# Substitutions at the interface of an antibody Fv and a HicB-like antitoxin domain

Target sequence: MKLKQKIYNYTAIFEPDMERGGYVVKVPALPGCVTQGDNLDDAQMNAREAIELYVEYMKDAKKQIPIEHRGRVIIDIPVAV

Starting Fv sequences: VH: QVQLVQSGAEVKKPGSSVKVSCKASGGTLNNFVLSWVRQAPGQGLEWMGWIIPFLDRINYAQKFQGRVIITADESSNTAYMELNSLKSEDTAVYYCAKITRNYDPGSTSRSAPYIDIWGQGTMVTVSS VL: DIVLTQTPLSLPVSLGDQASISCRSSQSLDDDDYDNNLHWYLQKPGQSPKLLIYKVSNRASGVPDRFSGSGSGTDFTLKISRVEAEDLGVYFCSQVGDKRISTFGAGTKLELK

Structure prediction before any mutation:
């Protein structure tokens, strides 16, 4: 039997890229972890690769791996000016 | 789909330096594991080092430590490999290549990394 | 450092023959972090290497099913069931380790008798 891999979960935010098309992906818990993809599936796969590289680096450098806090919400707040 | 396009062939004298470029299209080089591999005429493949630009991480093969400099420029989506103090045995085709992992949909298991995309190669000839 | 030893270094064939190429690793490639950490590349004359098989037995896109890979631990095999002219060239086995250090076998030249 091989040893278990640790599972880390991070929120990824996909925003349409109006200049290039597709999506830009940001990972709030991982500062500087930004990527893109030509479509949602491509962007999701690229984000997984970038996140994995980031977390591997933190482990190799013996740095504390960021943990996402629970309870994040997304709310539309309308305002009139 | 990712493509890697390298600069043209170069002829150099011993003791000089060469800087090979590798421009990515169809992907963001800043997030790649971008590896450099060379192949002397009639010989096998030899790993030189890699860069992960967005993490500012670089790893050089011990053989090339002190002679090779690998950099990346995010704004041009281009990586560079510079090899200094050239010798005749540095005559080779130099490749940039992307290391990736295959991720099955819905899988969390960690798969082995591999090189999936190679640049076309840059012939560097070192002769007096 | 991992060493990959390919045999044979030269493999003369006739078209239509079955071909078999061996790759032996100095260390087991079935570690706890990585499964199936052995890959195969074909380099045709004047071209860059091209991914043929990844993770021991998975054919890359566009690779015909006459190519198959097998093995585990330290011993791996690439088979071509019926060699065609387009299959001629040099075959490399390779692995990428934890630090993403790439190692390559010396190559096996598949050539006509």
């Amino acid at each position: 039997m091989k040893l278990k891999q640790k599972i880390y979960n991070y929120t990824a935010i996909f925003e349409p890229d109006m200049e290039r098309g597709g999506y830009v992906v940001k990972v709030p818990a991982l500062p500087g972890c930004v990527t893109q993809g030509d479509n949602l599936d491509d962007a999701q796969m690229n984000a997984r690769e970038a996140i994995e590289l980031y977390v591997e680096y933190m482990k190799d450098a013996k740095k504390q791996i960021p943990i996402e806090h629970r309870g994040r919400v997304i709310i539309d707040i309308p305002v009139a000016v | 789909q990712v493509q890697l396009v390298q600069s043209g062939a170069e002829v150099k004298k011993p003791g000089s330096s060469v800087k090979v470029s590798c421009k990515a299209s169809g992907g963001t080089l800043n997030n790649f594991v971008l590896s450099w591999v060379r192949q002397a005429p009639g010989q096998g493949l030899e790993w030189m080092g890699w860069i992960i630009p967005f993490l500012d991480r670089i790893n050089y093969a011990q053989k090339f430590q002190g002679r090779v400099i690998i950099t990346a420029d995010e704004s041009s989506n281009t990586a560079y490999m510079e090899l200094n103090s050239l010798k005749s045995e540095d005559t080779a085709v130099y490749y940039c290549a992307k290391i990736t992992r295959n991720y099955d949909p819905g899988s969390t298991s960690r798969s082995a990394p591999y090189i999936d995309i190679w640049g076309q190669g840059t012939m560097v000839t070192v002769s007096s | 450092d991992i060493v990959l030893t390919q045999t044979p270094l030269s493999l003369p064939v006739s078209l239509g023959d079955q071909a078999s190429i061996s790759c032996r690793s100095s260390q087991s490639l079935d570690d706890d972090d990585y499964d199936n950490n052995l890959h195969w590349y074909l380099q045709k004359p004047g071209q860059s290497p091209k991914l043929l098989i990844y993770k021991v037995s998975n054919r890359a896109s566009g690779v015909p099913d006459r190519f198959s890979g097998s093995g585990s631990g330290t011993d791996f095999t690439l088979k071509i069931s019926r060699v065609e002219a387009e299959d001629l060239g040099v075959y490399f086995c390779s692995q990428v380790g934890d630090k993403r250090i790439s190692t390559f076998g010396a190559g096996t030249k598949l050539e006509l008798k």

The target is a HicB-like antitoxin domain-containing protein from Candidatus Vogelbacteria. The site centres on its helix from Met45 to Asp60, flanked by the Val34–Gln36 strand and an N-terminal loop. In the starting design, CDR-H2 covers the helix's hydrophobic residues, CDR-H3 meets its charged ones, CDR-H1 lies against the strand, and CDR-L1 reaches the loop.

All structures and binding effects here are computed predictions, not experimental observations. Binder residues are labelled VH or VL and numbered sequentially along each chain. Each variant is compared with its parent, the best design up to that point.

## The helix centre and the adjoining strand

VL p.Arg100Tyr, in CDR-L3, is predicted to improve binding and is carried forward. The arginine forms a salt bridge with target Glu56, whereas tyrosine hydrogen-bonds to that glutamate and rests against both it and target Leu53. Combining a polar contact with hydrophobic cover probably outweighs the loss of the charge pair and of packing between VH Arg101 and target Glu52.

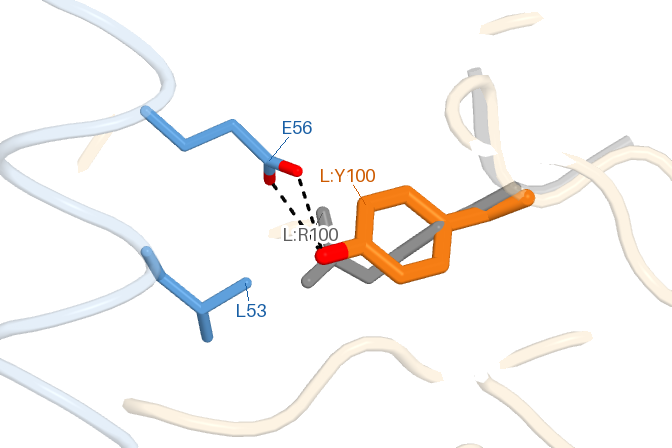
VL p.Arg100Tyr beside target Leu53 and Glu56, with the old side chain gray, the new one orange and target residues blue. In every panel, a dashed line is a polar contact in that particular model; some don't hold up in repeat predictions, and the text doesn't count them.

With VH p.Thr28His, in CDR-H1, predicted binding is reduced. The parent's threonine only grazes target Thr35 and Gln36, while histidine lies against both. The added contact does not explain the decline.

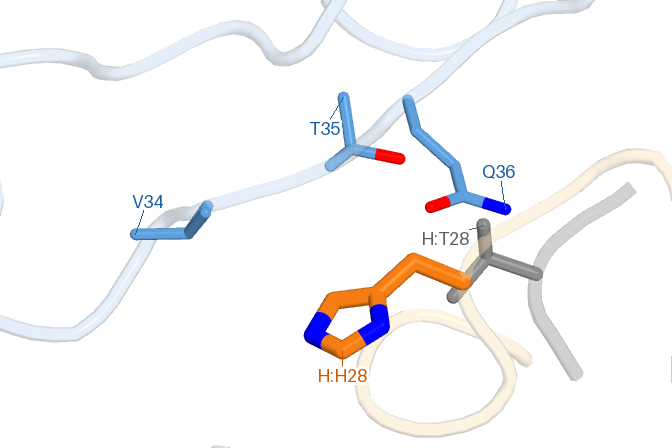
VH p.Thr28His with target Val34, Thr35 and Gln36.

VL p.Asp98Gly + VL p.Tyr100Phe is predicted to bind more weakly. Glycine gives up a marginal contact with target Glu56. Phenylalanine still covers target Leu53 but, lacking a hydroxyl, no longer engages Glu56, and VH Tyr103 loses its hold on target Glu52. The missing hydrogen bonds are a plausible cause, although glycine may also loosen CDR-L3.

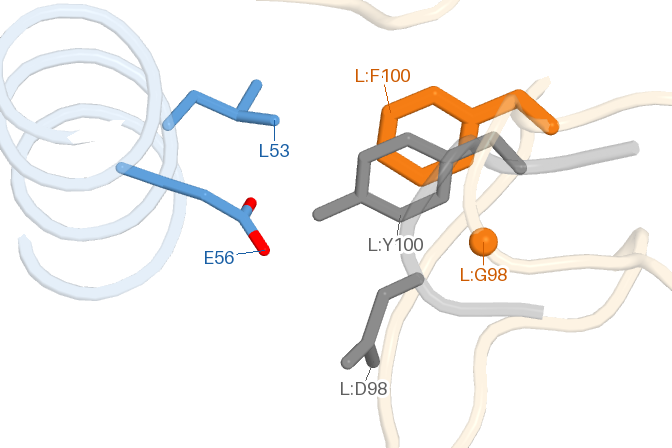
VL p.Asp98Gly + VL p.Tyr100Phe with target Leu53 and Glu56.

VH p.Thr28His + VH p.Asn31Thr leaves predicted binding about unchanged, and the parent stays. Like the asparagine, VH Thr31 hydrogen-bonds to target Thr35 and touches Ala50, but the bond to the target Val34 backbone passes to VH His28. The backbones of VH Gln1 and Gly26 gain bonds to target Asp42 and Asn46, respectively. Threonine seems to offset the cost of histidine alone, perhaps by letting the loop settle differently.

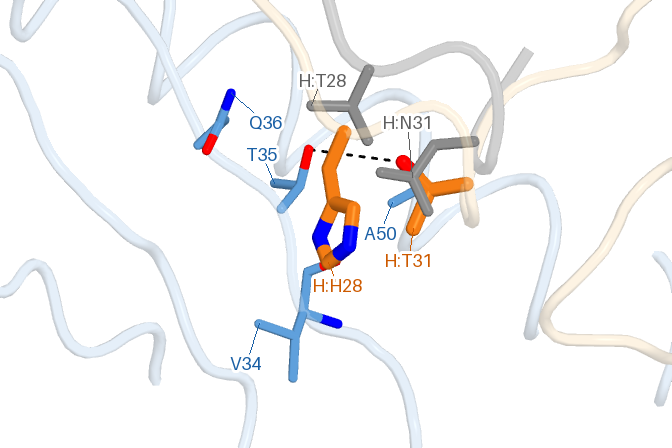
VH p.Thr28His + VH p.Asn31Thr with target Val34, Thr35, Gln36 and Ala50.

VH p.Asn31Glu + VH p.Ser109Glu is predicted to impair binding severely. In the parent, VH Asn31 hydrogen-bonds to the target strand, and VH Ser109 in CDR-H3 skims target Gln5 and Arg48. The variant cannot be placed reliably, so its contacts are unknown. Glutamate lacks asparagine's hydrogen-bond donor and may suit the strand poorly, but this pair does not isolate that effect.

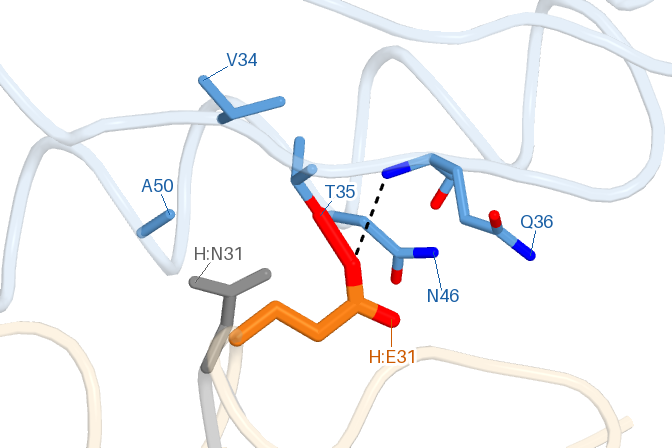
VH p.Asn31Glu with target Val34, Thr35, Gln36, Asn46 and Ala50.

## The hydrophobic patch and the N-terminal loop

For VH p.Leu55Tyr + VH p.Arg57Gln, in CDR-H2, predicted binding is greatly reduced. VH Leu55 normally nestles among target Leu53, Tyr54 and Tyr57, while VH Arg57 lies along target Tyr57 and pairs with Asp60. No dependable complex emerges. Crowding by the larger ring and removal of the positive charge are both possible causes.

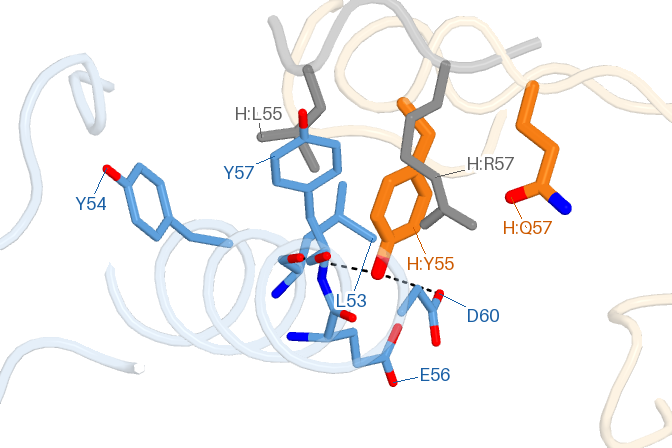
VH p.Leu55Tyr + VH p.Arg57Gln with target Leu53, Tyr54, Tyr57 and Asp60.

VH p.Arg57Tyr makes little difference to predicted binding and does not replace the parent. The ring keeps contact with target Tyr57 and exchanges the salt bridge to Asp60 for packing and a hydrogen bond. Elsewhere, the VH Ser109 backbone gains a bond to target Arg48, and VH Lys98 loses its salt bridge to target Glu49. A positive charge thus appears dispensable at VH position 57.

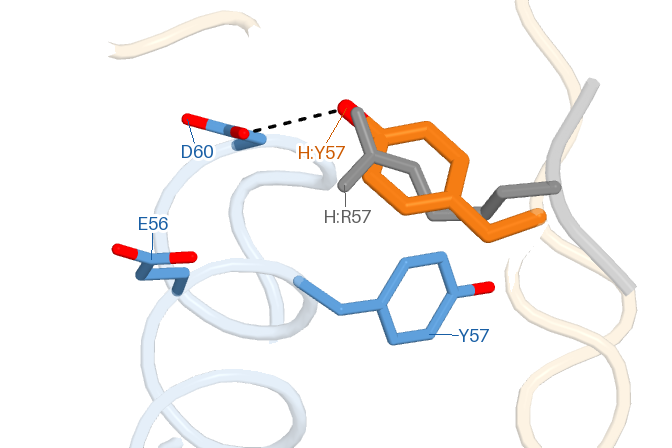
VH p.Arg57Tyr with target Glu56, Tyr57 and Asp60.

VH p.Thr108Val + VL p.Tyr100Ile is predicted to bind much more weakly. Valine removes the hydroxyl from a CDR-H3 residue that touches target Ile7, and isoleucine cannot reproduce tyrosine's hydrogen bond to target Glu56. The modelled arrangement is too uncertain to show which change matters more.

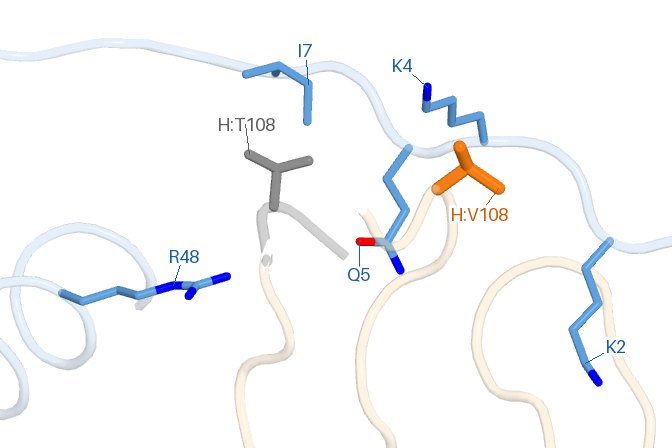
VH p.Thr108Val, overlaid on the parent's pose, with target Lys2, Gln5, Ile7 and Arg48.

With VH p.Val33Thr + VH p.Phe54Trp, predicted binding falls sharply. Both original residues contact target Leu53, and VH Phe54 also meets target Cys33, Ala50 and Tyr54. This hydrophobic patch may tolerate neither added polarity nor extra bulk well, but the variant has no trustworthy placement, and either substitution could be responsible.

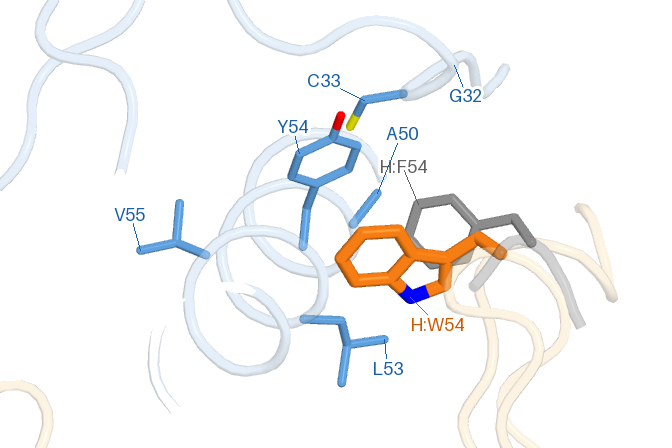
VH p.Phe54Trp, overlaid on the parent's pose, with target Cys33, Ala50, Leu53 and Tyr54.

VH p.Ile99Arg + VL p.Asp33Met is predicted to impair binding greatly. In the parent, VH Ile99 only brushes target Glu49, as VL Asp33 does target Lys2. These faint contacts do not account for the result, and the variant yields no reliable structure of the complex.

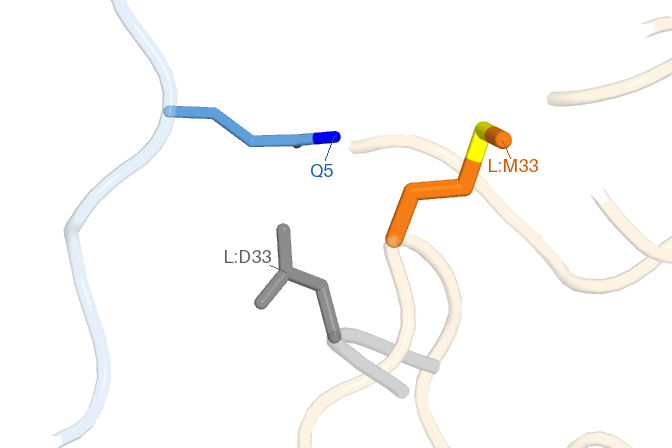
VL p.Asp33Met with target Gln5.

## The helix ends and the strand edge

VH p.Arg57Tyr + VH p.Ser109Glu is predicted to bind more tightly and becomes the parent. VH Tyr57 again lies against target Tyr57 and Asp60, hydrogen-bonding to the latter, while VH Glu109 makes a backbone hydrogen bond to target Arg48. Since the tyrosine alone is neutral, the gain points to glutamate, at least in this pairing. Its charge may complement Arg48, although no salt bridge is modelled and the backbone bond also appears with the tyrosine alone.

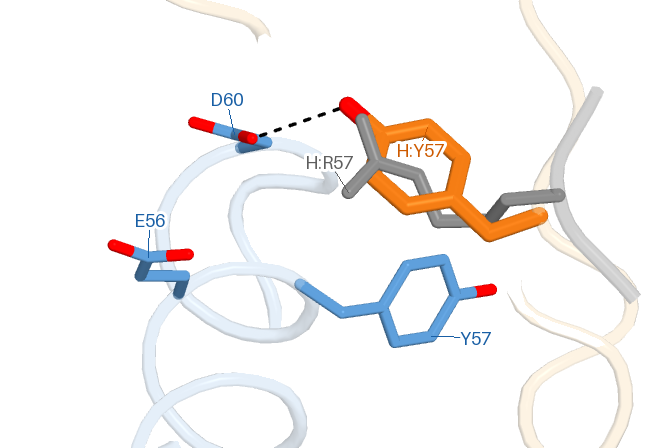
VH p.Arg57Tyr with target Glu56, Tyr57 and Asp60.

Predicted binding is essentially unchanged by VH p.Asn31Thr + VH p.Thr100Ser, which is not retained. VH Thr31 keeps contact with target Thr35 and Ala50 but drops the bond to the Val34 backbone. In CDR-H3, serine loses threonine's hydrogen bond to target Glu49. Neither bond therefore appears essential.

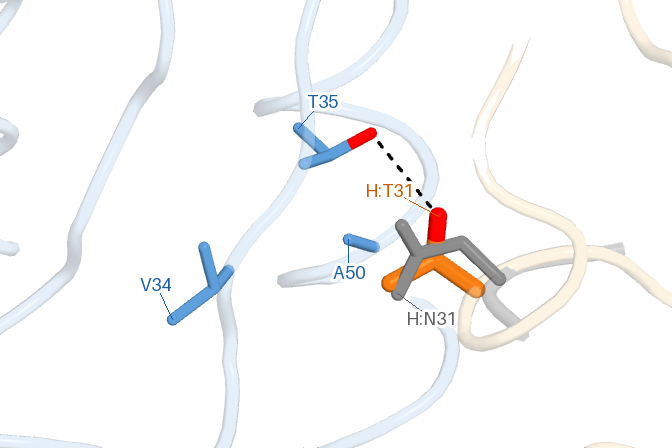
VH p.Asn31Thr with target Val34, Thr35 and Ala50.

VH p.Thr28His + VL p.Ser102Thr is predicted to impair binding. Histidine turns a glancing contact with target Gln36 into packing and a hydrogen bond, while neither residue at VL position 102 consistently reaches the target. However, VH Lys98 loses its salt bridge to target Glu49, and VL Tyr100 its packing against target Glu56. These losses on the helix may outweigh the gain at the edge.

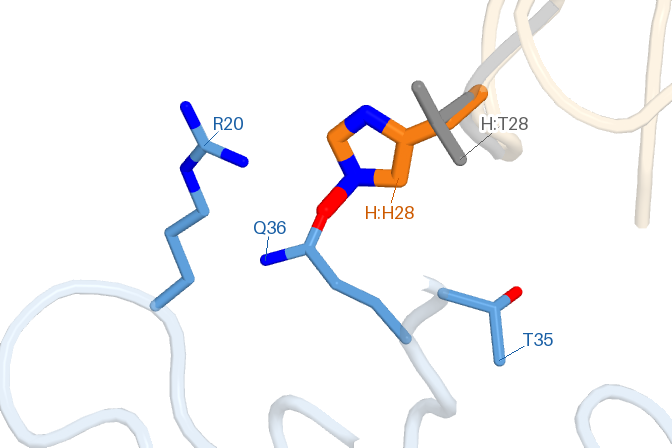
VH p.Thr28His with target Arg20, Thr35 and Gln36.

## Around target Glu56 and Asp60

With VL p.Tyr100Trp, predicted binding is greatly reduced. Tryptophan still contacts target Leu53 and Glu56, but the hydrogen bond to Glu56 disappears. This single substitution suggests that an aromatic ring is not enough, and that the position favors tyrosine's size and hydroxyl placement. The earlier phenylalanine and isoleucine variants fit that reading.

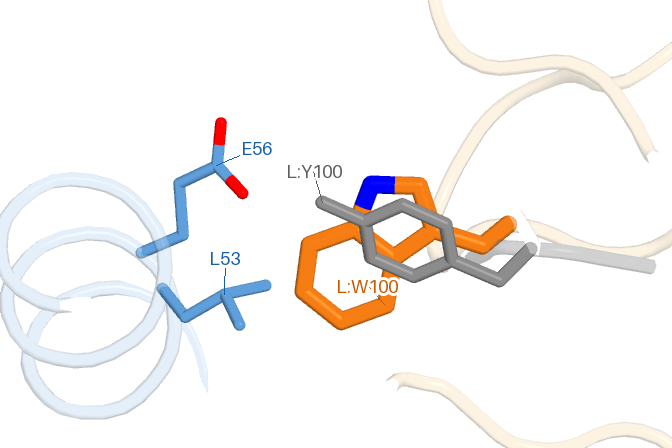
VL p.Tyr100Trp with target Leu53 and Glu56.

VH p.Arg101Ile + VH p.Ser107Ile, in CDR-H3, is predicted to bind far more weakly. VH Ile101 touches target Leu53 but forfeits the salt bridge to Glu56, and VH Ile107 loses serine's backbone hydrogen bond to target Arg48. Hydrophobic contact seems a poor exchange on this charged part of the helix, though the two effects are not separated.

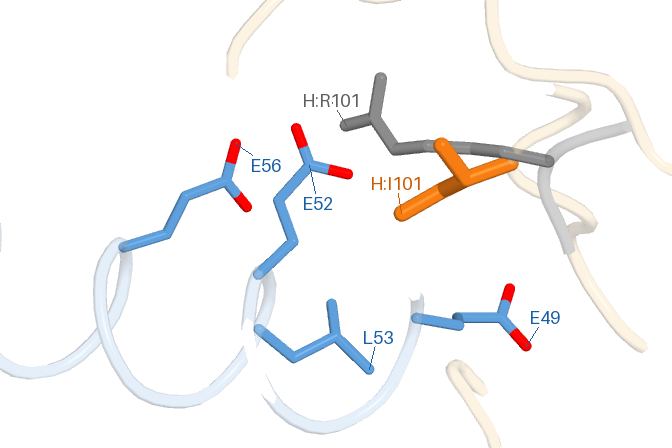
VH p.Arg101Ile with target Glu49, Glu52, Leu53 and Glu56.

For VH p.Tyr57Trp + VH p.Ala112Pro, predicted binding is improved, and both substitutions are carried forward. Tryptophan preserves the packing against target Tyr57 and Asp60 and the hydrogen bond to Asp60, and also reaches Glu56. Like alanine, VH Pro112 makes no lasting target contact, but it may stiffen CDR-H3. Either could supply the gain, which comes despite VH Phe54 losing contact with target Tyr54 and VH Lys98 losing its salt bridge to target Glu49.

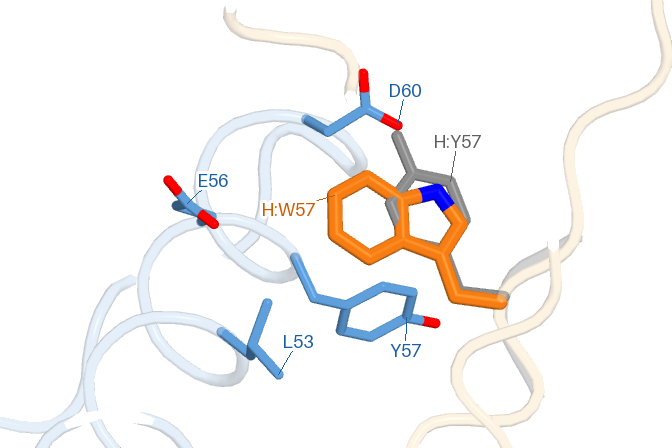
VH p.Tyr57Trp with target Leu53, Glu56, Tyr57 and Asp60.

VH p.Trp57Arg is predicted to impair binding. The restored arginine touches only target Tyr57 and does not recover its salt bridge to Asp60. VH Asn31 and Lys98 regain contacts with target Ala50 and Glu49, while VH Tyr103 and Glu109 lose theirs with target Glu49 and Arg48. Tryptophan outperforms arginine in this background, probably by covering more of the helix.

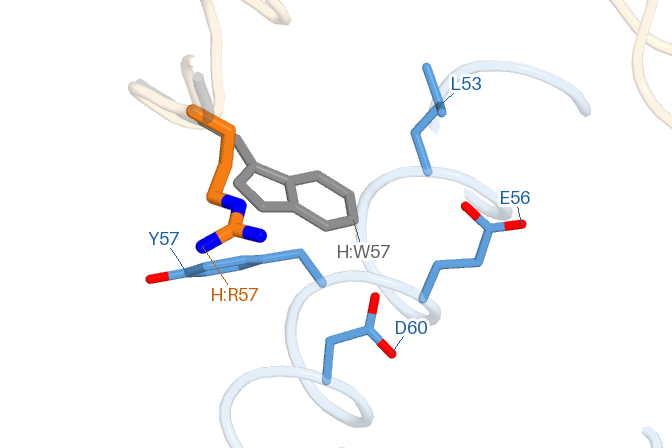
VH p.Trp57Arg with target Leu53, Glu56, Tyr57 and Asp60.

VH p.Trp57Tyr + VL p.Tyr100Phe is predicted to bind more weakly. VH Tyr57 retains the contacts with target Tyr57 and Asp60, and VL Phe100 the one with target Leu53, but both release target Glu56. That shared loss is a likely cause, though it cannot be apportioned between them.

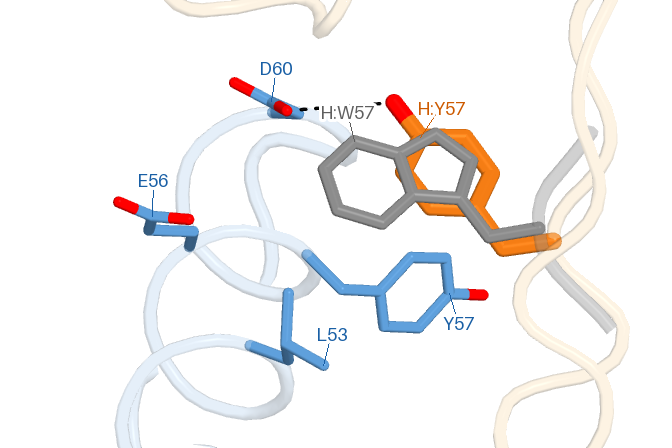
VH p.Trp57Tyr with target Leu53, Glu56, Tyr57 and Asp60.

## The interface as a whole

The best design carries VH p.Arg57Trp + VH p.Ser109Glu + VH p.Ala112Pro + VL p.Arg100Tyr. It is predicted to bind far more tightly than the starting Fv, and its interface is modelled with moderate confidence.

Final Fv sequences: VH: QVQLVQSGAEVKKPGSSVKVSCKASGGTLNNFVLSWVRQAPGQGLEWMGWIIPFLDWINYAQKFQGRVIITADESSNTAYMELNSLKSEDTAVYYCAKITRNYDPGSTERSPPYIDIWGQGTMVTVSS VL: DIVLTQTPLSLPVSLGDQASISCRSSQSLDDDDYDNNLHWYLQKPGQSPKLLIYKVSNRASGVPDRFSGSGSGTDFTLKISRVEAEDLGVYFCSQVGDKYISTFGAGTKLELK

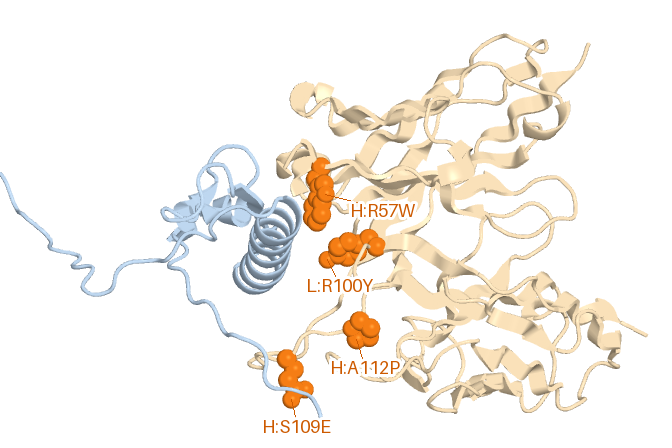
The final complex, with the target pale blue, the binder pale orange and side chains that differ from the start as orange spheres.

The predictions favor a hydrophobic centre bordered by polar contacts. VH Val33, Ile52, Phe54 and Leu55 surround target Leu53. VH Arg101 and Arg110 pair with target Glu52 and Glu56, VH Tyr103 lies along the helix, and the backbones of VH Ser107 and Glu109 hold target Arg48. At the margins, a small polar residue at VH position 31 meets the strand, and the aspartate-rich CDR-L1 engages target Lys2, Leu3 and Gln5.

Near target Glu56 and Asp60, the preferred side chains both pack and hydrogen-bond: tyrosine at VL position 100 and tryptophan at VH position 57, the latter accompanied by VH Pro112. The predictions disfavor replacing VL Tyr100 and show no benefit from histidine at VH position 28. On the weaker evidence of paired substitutions, they also argue against enlarging VH Phe54 or Leu55, adding charge at VH position 31 or 99, and trading the polar contacts of CDR-H3 for hydrophobic ones.